# Mutating a minibinder against the nucleoside diphosphate kinase regulator

Our target is the nucleoside diphosphate kinase regulator from Gammaproteobacteria.

Here is its sequence: MPFPRSVLLGQQDLNRIEALLRRSKADDYRQLFDELDAATVMPDHLLPRDVVVMNSRVTFVDLDTGFESAVKLVYPDEAGAAAGNVSILAPVGAALLGLRVGESIEWPLPGGGRRRLEVVSQERQ

And here is the 88-residue minibinder we start from: PSEEEEIAKVLEELMDELGRKYGGDPIGRAIMRAIWDYLLLAQRIIELIRMARERGEDVAEEIRELRERLREKLEEIRRLLRELEREQ

Folding the sequences together gives this model.
């Protein structure tokens, strides 16, 4: 993509993600870096309630099949705690941050397939 | 491609079939959920290997644990598929 997407982001999440990226190889996380650089940052309590933040549980629907699924967006040290946890460092994790209800994500799968999923809800935890 | 990726490809195709034919069936939905869980675990393994290679970290035990969870999920999928077939 020639443009990073613009997202709303809470200050605490920005601070924690930046600290994580300082320990990481930049070439592997360029899209996340670019998203953070383009983000509109605000105090966490001012974020609209439908914006995905760190530790959100996000529920999707595949509009073609009606299949519902859920993931939780987490920091890497929590990614192994449950099957539905997705690390912010994974490409799809970076794409989840800042999504809003009604927006869609194209989810790449490990076998080479893709799912087009629409956010139907998110719940901060 | 790794074994996890090869199995994932088969399961992704199965999930498409289940969505078309059994999207309203409770067992069909349970299989799709189990496949989704498998795919997320497989993705976690792939990312963990990538991170470990780049950072020189030893993650062998975590990968072994994740692979055991993958095997358990695959057994669950197989059991549910047999249940779905008996419904027919």
């Amino acid at each position: 993509m020639p443009f990073p997407r613009s997202v709303l982001l809470g200050q605490q999440d920005l601070n924690r993600i930046e600290a994580l990226l300082r320990r990481s190889k930049a070439d592997d996380y360029r899209q996340l870096f670019d998203e953070l650089d383009a983000a509109t940052v605000m105090p966490d309590h001012l974020l609209p309630r439908d914006v995905v933040v760190m530790n959100s549980r996000v529920t999707f629907v595949d509009l073609d099949t009606g299949f519902e699924s859920a993931v939780k967006l987490v920091y890497p040290d929590e990614a192994g705690a449950a099957a539905g946890n997705v690390s912010i460092l994974a490409p799809v994790g970076a794409a989840l941050l800042g999504l809003r209800v009604g927006e869609s994500i194209e989810w790449p799968l490990p076998g080479g397939g893709r799912r087009r999923l629409e956010v139907v809800s998110q719940e901060r935890q | 491609p790794s074994e996890e990726e090869e199995i994932a490809k088969v399961l992704e195709e199965l999930m498409d079939e289940l969505g078309r034919k059994y999207g309203g069936d409770p067992i069909g939905r349970a299989i799709m959920r189990a496949i989704w869980d498998y795919l997320l675990l497989a993705q976690r393994i792939i990312e963990l290997i990538r991170m470990a290679r780049e950072r020189g970290e030893d993650v062998a035990e975590e990968i072994r644990e994740l692979r055991e969870r993958l095997r358990e999920k695959l057994e669950e999928i197989r059991r549910l598929l047999r249940e779905l077939e008996r419904e027919q």

Every structure and every verdict on binding comes from computational prediction, not from measurement.

## L39S

We begin with the starting design as our template, and here L39S keeps predicted binding about steady. L39, on the binder's second helix, rests against the target's L109 and P110. The small, polar serine keeps P110 but loses L109, while the binder's W36 picks up the target's L117. That gain may offset the loss. We keep the leucine, since only an improvement replaces the template.

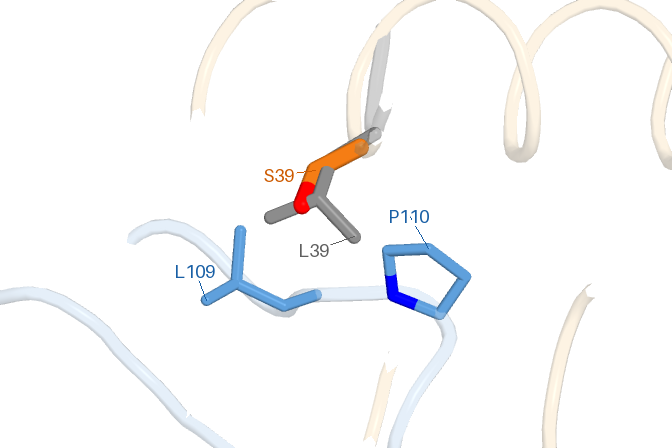
L39S, with the old side chain in gray, the new one in orange, and the target's L109 and P110 in blue. The close-ups each come from a single predicted structure, whose polar contacts are dashed; the text counts only contacts that most of the models share.

## L39V

The L39V design looks like a worse binder than the template in the prediction. Valine, like serine, keeps the target's P110 and loses L109, so that loss alone cannot explain the difference. This time the binder's W36 leaves the target's S69 and meets F60, L109 and L117. Perhaps that rearrangement is unhelpful, or perhaps valine, which branches close to the backbone, suits the helix poorly.

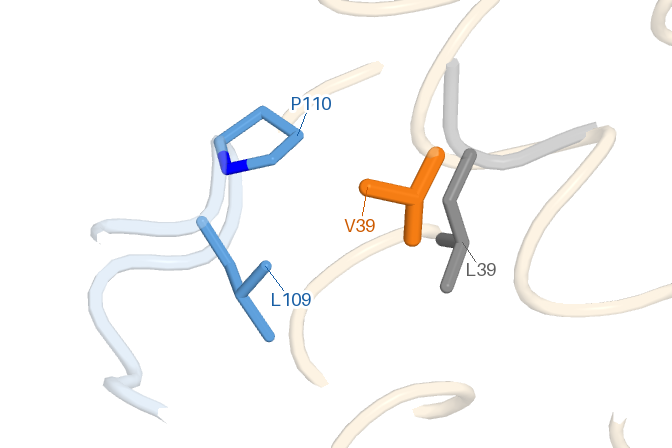
L39V beside the target's L109 and P110.

## L40K

One position along, the predicted change in binding for L40K is a large decrease. The binder's L40 lies against the target's V71, one hydrocarbon side chain on another. With lysine, the binder cannot be placed reliably, so we have no new contacts to read. A reasonable inference is that this greasy spot cannot accommodate a charge.

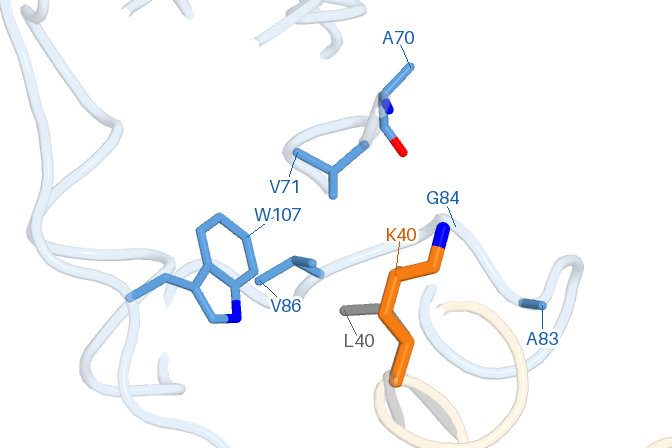
L40K laid onto the template's pose, with the target's A70, V71, A83, G84, V86 and W107.

## M15V

Turning to the first helix, M15V is predicted to lower affinity. The binder's M15 lies along the target's R115, whereas the shorter valine only grazes T65 and R115. Elsewhere, the binder's L39 loses the target's L109. The binder's W36 gains the target's F60, and the binder's R55 gains a hydrogen bond to the target's S24, but these apparently do not compensate. Position 15 may need more reach.

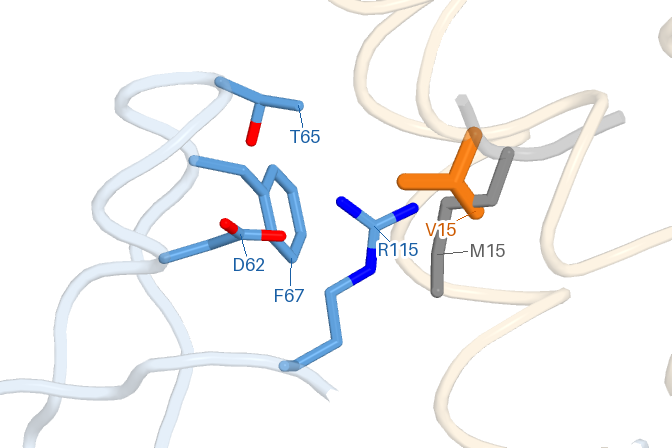
M15V among the target's D62, T65, F67 and R115.

## L40H

With L40H, predicted binding weakens sharply. We give up the leucine that meets the target's V71, and again no trustworthy bound arrangement emerges. Histidine is often uncharged, so the difficulty at this position probably goes beyond charge, to polarity or shape. Our template is still the starting design.

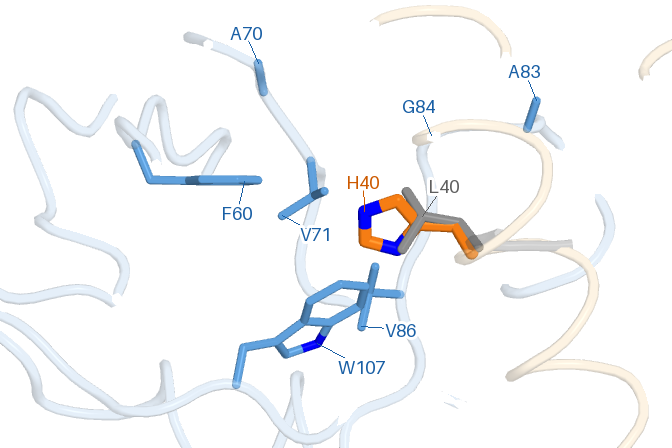
L40H with the target's F60, A70, V71, A83, G84, V86 and W107.

## M15F

Here M15F raises predicted binding. Phenylalanine keeps methionine's contact with the target's R115 and also reaches F67. The binder's W36 adds the target's F60 and L117, although the backbone of the binder's E12 loses its hydrogen bond to R115.

An aromatic ring is a good partner for both an arginine and another ring. Taken with valine, this suggests that the site rewards a large side chain able to span the two. M15F goes into the template.

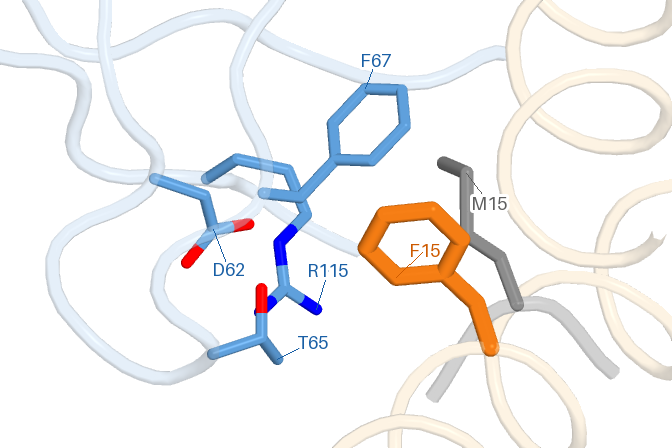
M15F among the target's D62, T65, F67 and R115.

## D37E

As modelled, the D37E design looks like neither a better nor a worse binder than our new template. D37 is on the binder's second helix and makes no lasting contact with the target. Neither does glutamate, which carries the same charge on a slightly longer arm. We keep D37.

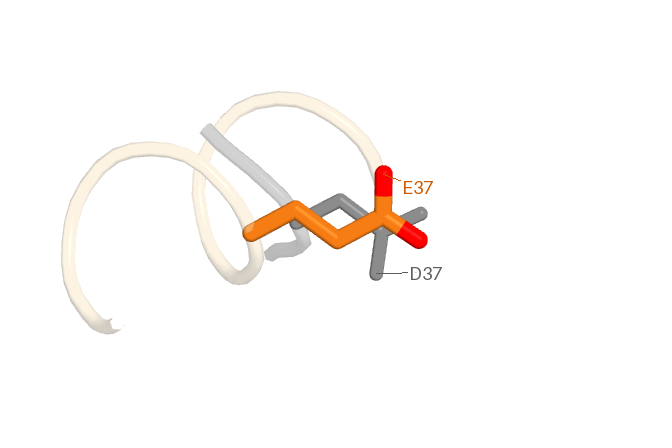
D37E, with no target residue near enough to be drawn.

## R33K

For R33K, the predicted change in binding is essentially none. R33, on the binder's second helix, leans on the target's F67 and hydrogen-bonds to the backbone of E68, both in a strand. Lysine keeps F67 but drops that bond, and the binder's W36 loses its packing and hydrogen bond with the target's S69. These links seem dispensable, at least while position 33 stays long and positive. Arginine remains.

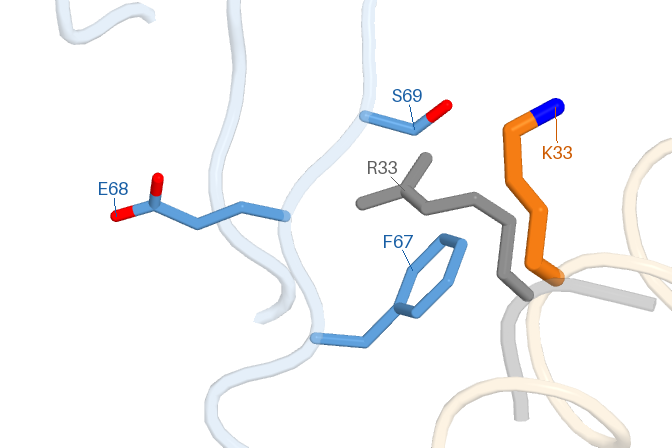
R33K next to the target's F67, E68 and S69.

## Q43E

Q43E comes out of the calculation as affinity-enhancing. The glutamine, on the binder's second helix, only brushes the target's P108, L109 and P110. Glutamate settles against the target's A90, P91, V92 and W107, and hydrogen-bonds to W107. The binder's F15 and W36 also gain the target's T65 and D62, respectively, though the binder's R55 comes near the target's similarly charged R23.

Why should so small a change matter? The size hardly differs, so a plausible answer is that the carboxylate, a stronger hydrogen-bond acceptor, anchors the side chain. We carry Q43E forward with M15F.

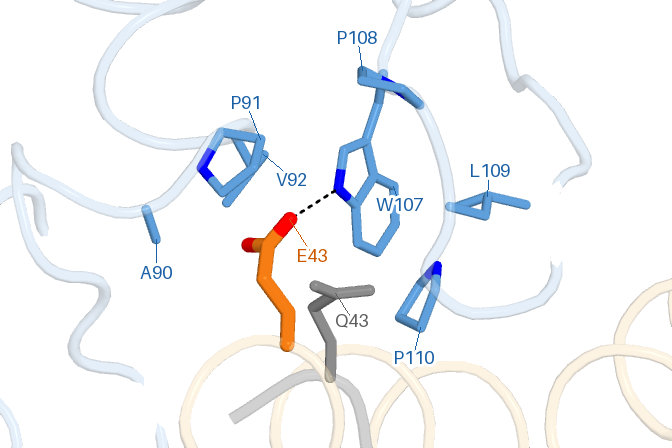
Q43E with the target's A90, P91, V92 and W107 through P110.

## D16K

With D16K, computed binding weakens. D16, on the binder's first helix, forms a salt bridge with the target's R115. Lysine reverses the charge and hardly meets that arginine, and the binder's W36 loses the target's D62. The simplest reading is that we have removed a useful attraction, so the aspartate stays.

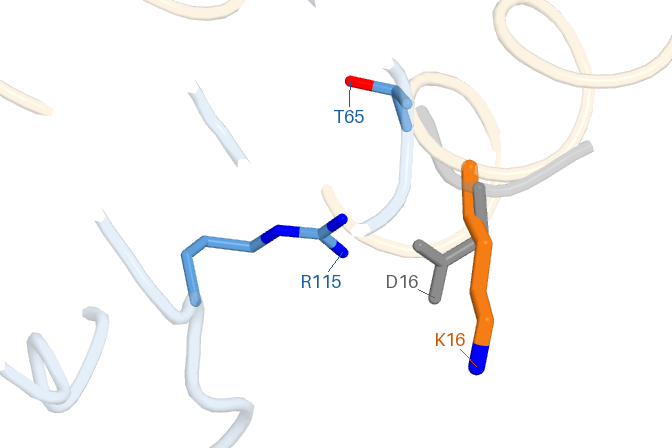
D16K near the target's T65 and R115.

## R55V

Here R55V leaves predicted binding about where it is. R55, far along the binder's second helix, touches the target's R23, putting like charges close together. You might expect valine to help by removing the repulsion, but it also gives up most of the contact. The effects may cancel, or both may be small. The template is unchanged.

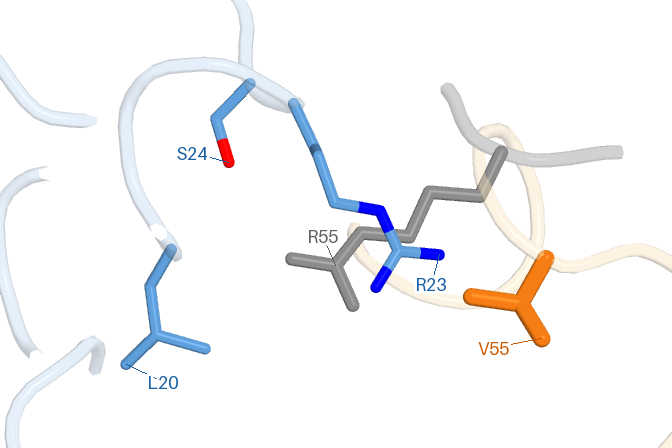
R55V beside the target's L20, R23 and S24.

## W36E

The W36E design is predicted to be a far worse binder than the template. From the binder's second helix, W36 contacts the target's F60, D62, F67, S69, W107 and L117, with a hydrogen bond to S69. With glutamate, we get no dependable model of the complex. We have probably emptied a largely aromatic, hydrophobic site while bringing a negative charge toward the target's D62. Tryptophan stays.

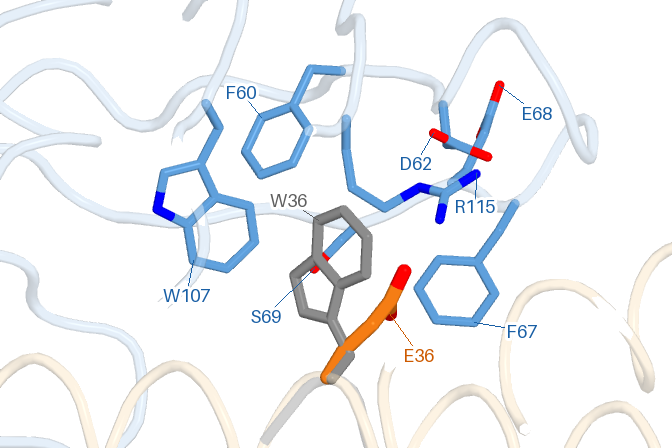
W36E laid onto the template's pose, with the target's F60, D62, F67, E68, S69, W107 and R115.

## L40A

The computed change in binding for L40A is a decrease. In the current template, the binder's L40 sits against the target's W107, and alanine makes no sustained contact. The binder's F15 also loses the target's T65, while its W36 loses the target's D62 and the hydrogen bond to S69. Alongside lysine and histidine, this suggests that position 40 needs both hydrophobic character and sufficient bulk.

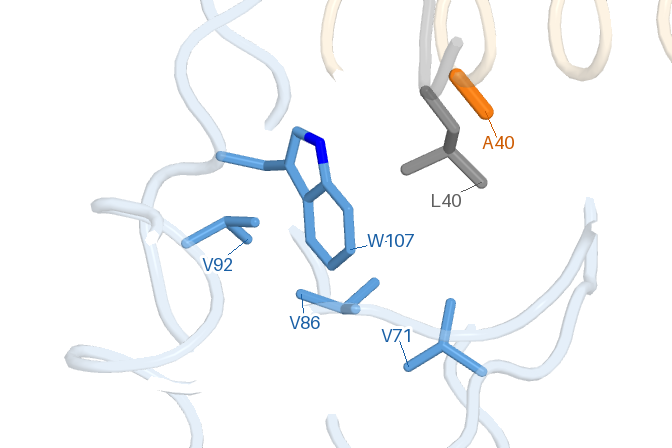
L40A with the target's V71, V86, V92 and W107.

## R33P

The prediction classes R33P as affinity-lowering. Proline still touches the target's F67 but lacks arginine's hydrogen bond to the E68 backbone. The binder's W36 and R55 lose their packing with the target's D62 and R23, respectively. Remember that lysine drops the E68 bond at no apparent cost. Likelier causes are the missing charge or proline's tendency to disturb a helix.

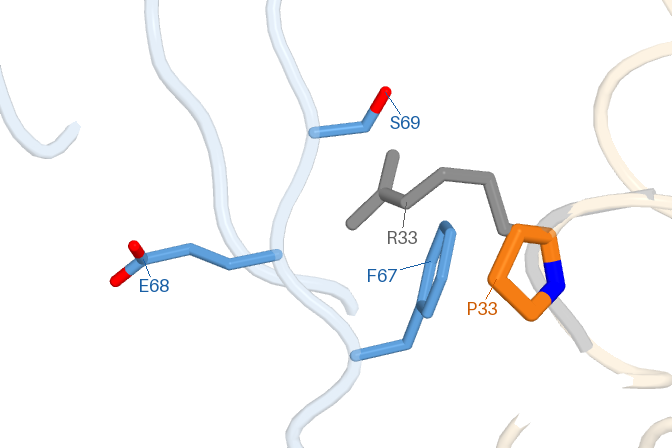
R33P next to the target's F67, E68 and S69.

## E12Y

With E12Y, predicted binding falls a long way. E12, on the binder's first helix, nestles against the target's L109 and G111 and hydrogen-bonds to the backbone of G111 and G113. Tyrosine instead lies against the target's L109, G113 and R115 and bonds to the backbone of R114. The binder's E5 gains the target's G111, while its R55 loses packing with the target's R23.

So tyrosine finds contacts, but apparently less useful ones. A compact carboxylate probably fits the exposed backbone of this glycine-rich turn in a way that a bulky ring cannot.

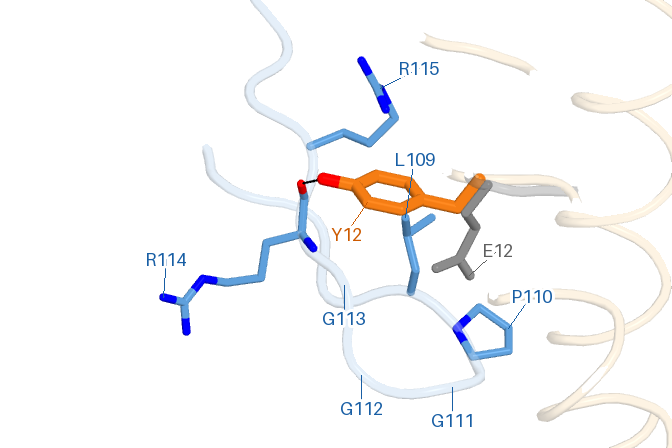
E12Y along the target's stretch from L109 to R115.

## R33L

Here R33L lowers predicted binding. Leucine retains the target's F67 without the bond to E68. The binder's W36 loses the target's D62 and its hydrogen bond to S69, although the binder's E47 gains one to the target's S87. Leucine is comfortable in a helix, so helix disruption is unlikely to explain both this result and proline's. What they both lack, and lysine retains, is a long, positively charged side chain.

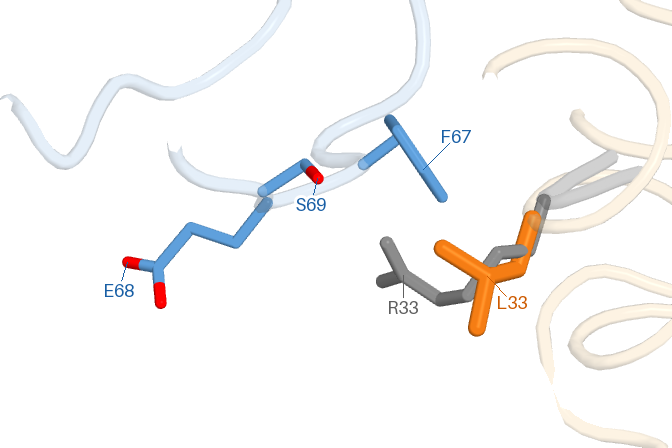
R33L alongside the target's F67, E68 and S69.

## E5M

The E5M design looks about level with the template in predicted binding. E5, near the start of the binder's first helix, only skims the target's P110 and G111, and methionine does the same. A hydrophobic side chain presumably gains little where it has so little to lie against. We keep E5.

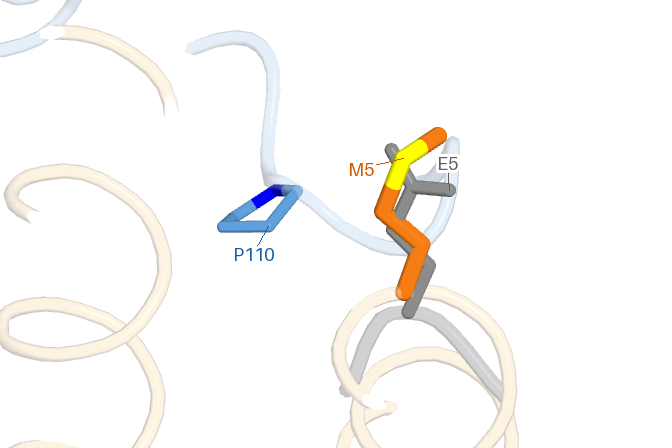
E5M near the target's P110.

## R55Q

For R55Q, we see no real change in computed binding. Glutamine removes the positive charge beside the target's R23, but replaces arginine's packing with only a glancing touch. Since both a polar and a hydrophobic replacement make little difference, this binder position appears permissive. The template still carries just M15F+Q43E.

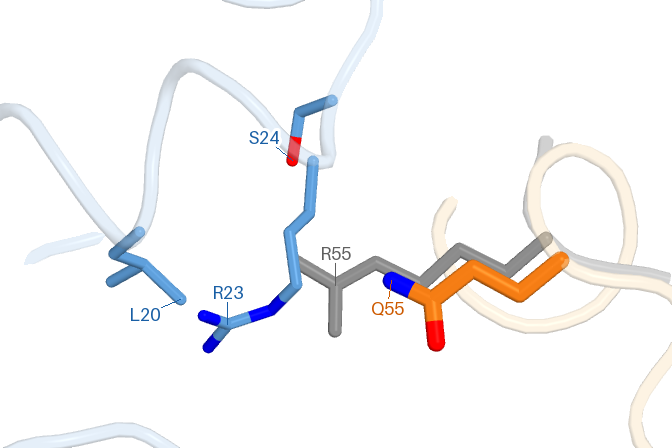
R55Q beside the target's L20, R23 and S24.

## G19R

G19R is predicted to enhance affinity. Glycine, on the binder's first helix, scarcely reaches the target's T65. Arginine extends to the target's D64, in the same loop, packing against it and forming a salt bridge, despite coming near the target's positive R115.

Elsewhere, the binder's R29 gains the target's F67 and a hydrogen bond to the T65 backbone, and the binder's L40 gains the target's F60. The binder's M32, W36 and A42 lose packing with the target's T65, S69 and P110, respectively. The salt bridge is a likely source of the gain, and replacing glycine may also steady the helix. G19R joins the template.

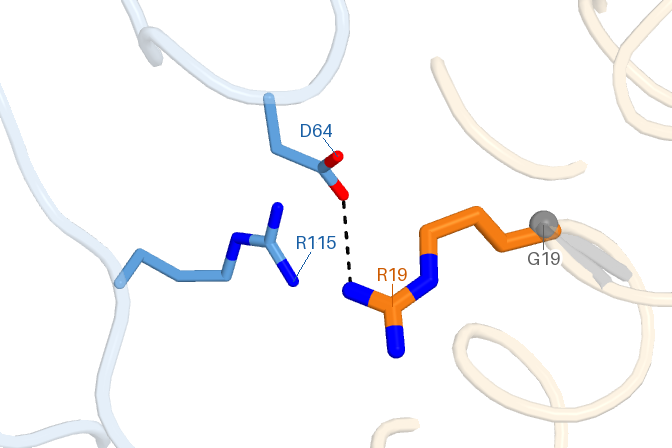
G19R, with the previous binder laid onto the new pose, near the target's D64 and R115.

## M15F+Q43E+G19R

That brings us to our best design, M15F+Q43E+G19R. It is predicted to bind far better than the starting design, and its interface is modelled with confidence.

Here is its sequence: PSEEEEIAKVLEELFDELRRKYGGDPIGRAIMRAIWDYLLLAERIIELIRMARERGEDVAEEIRELRERLREKLEEIRRLLRELEREQ

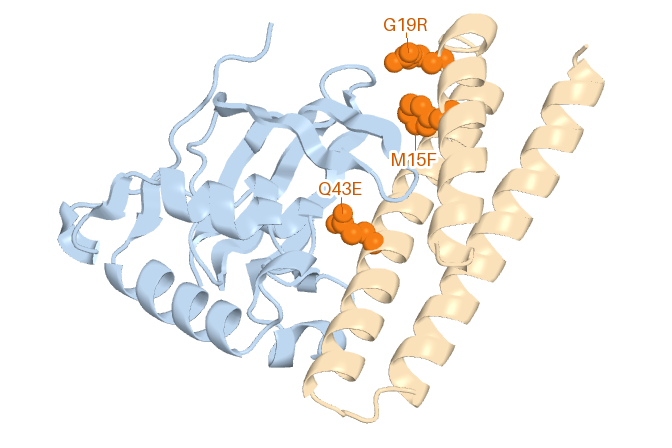
The whole final complex, with the target in pale blue, the binder in pale orange, and the side chains of M15F+Q43E+G19R as orange spheres.

So what does this target want from a binder? The predictions favor a hydrophobic center on the second helix: tryptophan at 36 against the target's F60, F67, W107 and L117, leucine at 40 against its F60, V92 and W107, and leucine at 39, where serine is tolerated. From the first helix, they favor an aromatic ring at 15, spanning the target's F67 and R115.

Around that center, they favor well-placed charged groups: glutamate at 12 for the backbone of the target's G111 and G113, glutamate at 43 for its W107 and V92 backbone, arginine at 19 for its D64, and arginine or lysine at 33 beside its F67. Aspartate is preferred to lysine at 16, although its salt bridge is not among the final design's contacts. Binder positions 5, 37 and 55 are indifferent to the mutations tried.

Above all, the predictions warn against glutamate at 36, lysine or histidine at 40, and tyrosine at 12. Less severely, they disfavor valine at 15 or 39, alanine at 40, proline or leucine at 33, and reversing the charge at 16.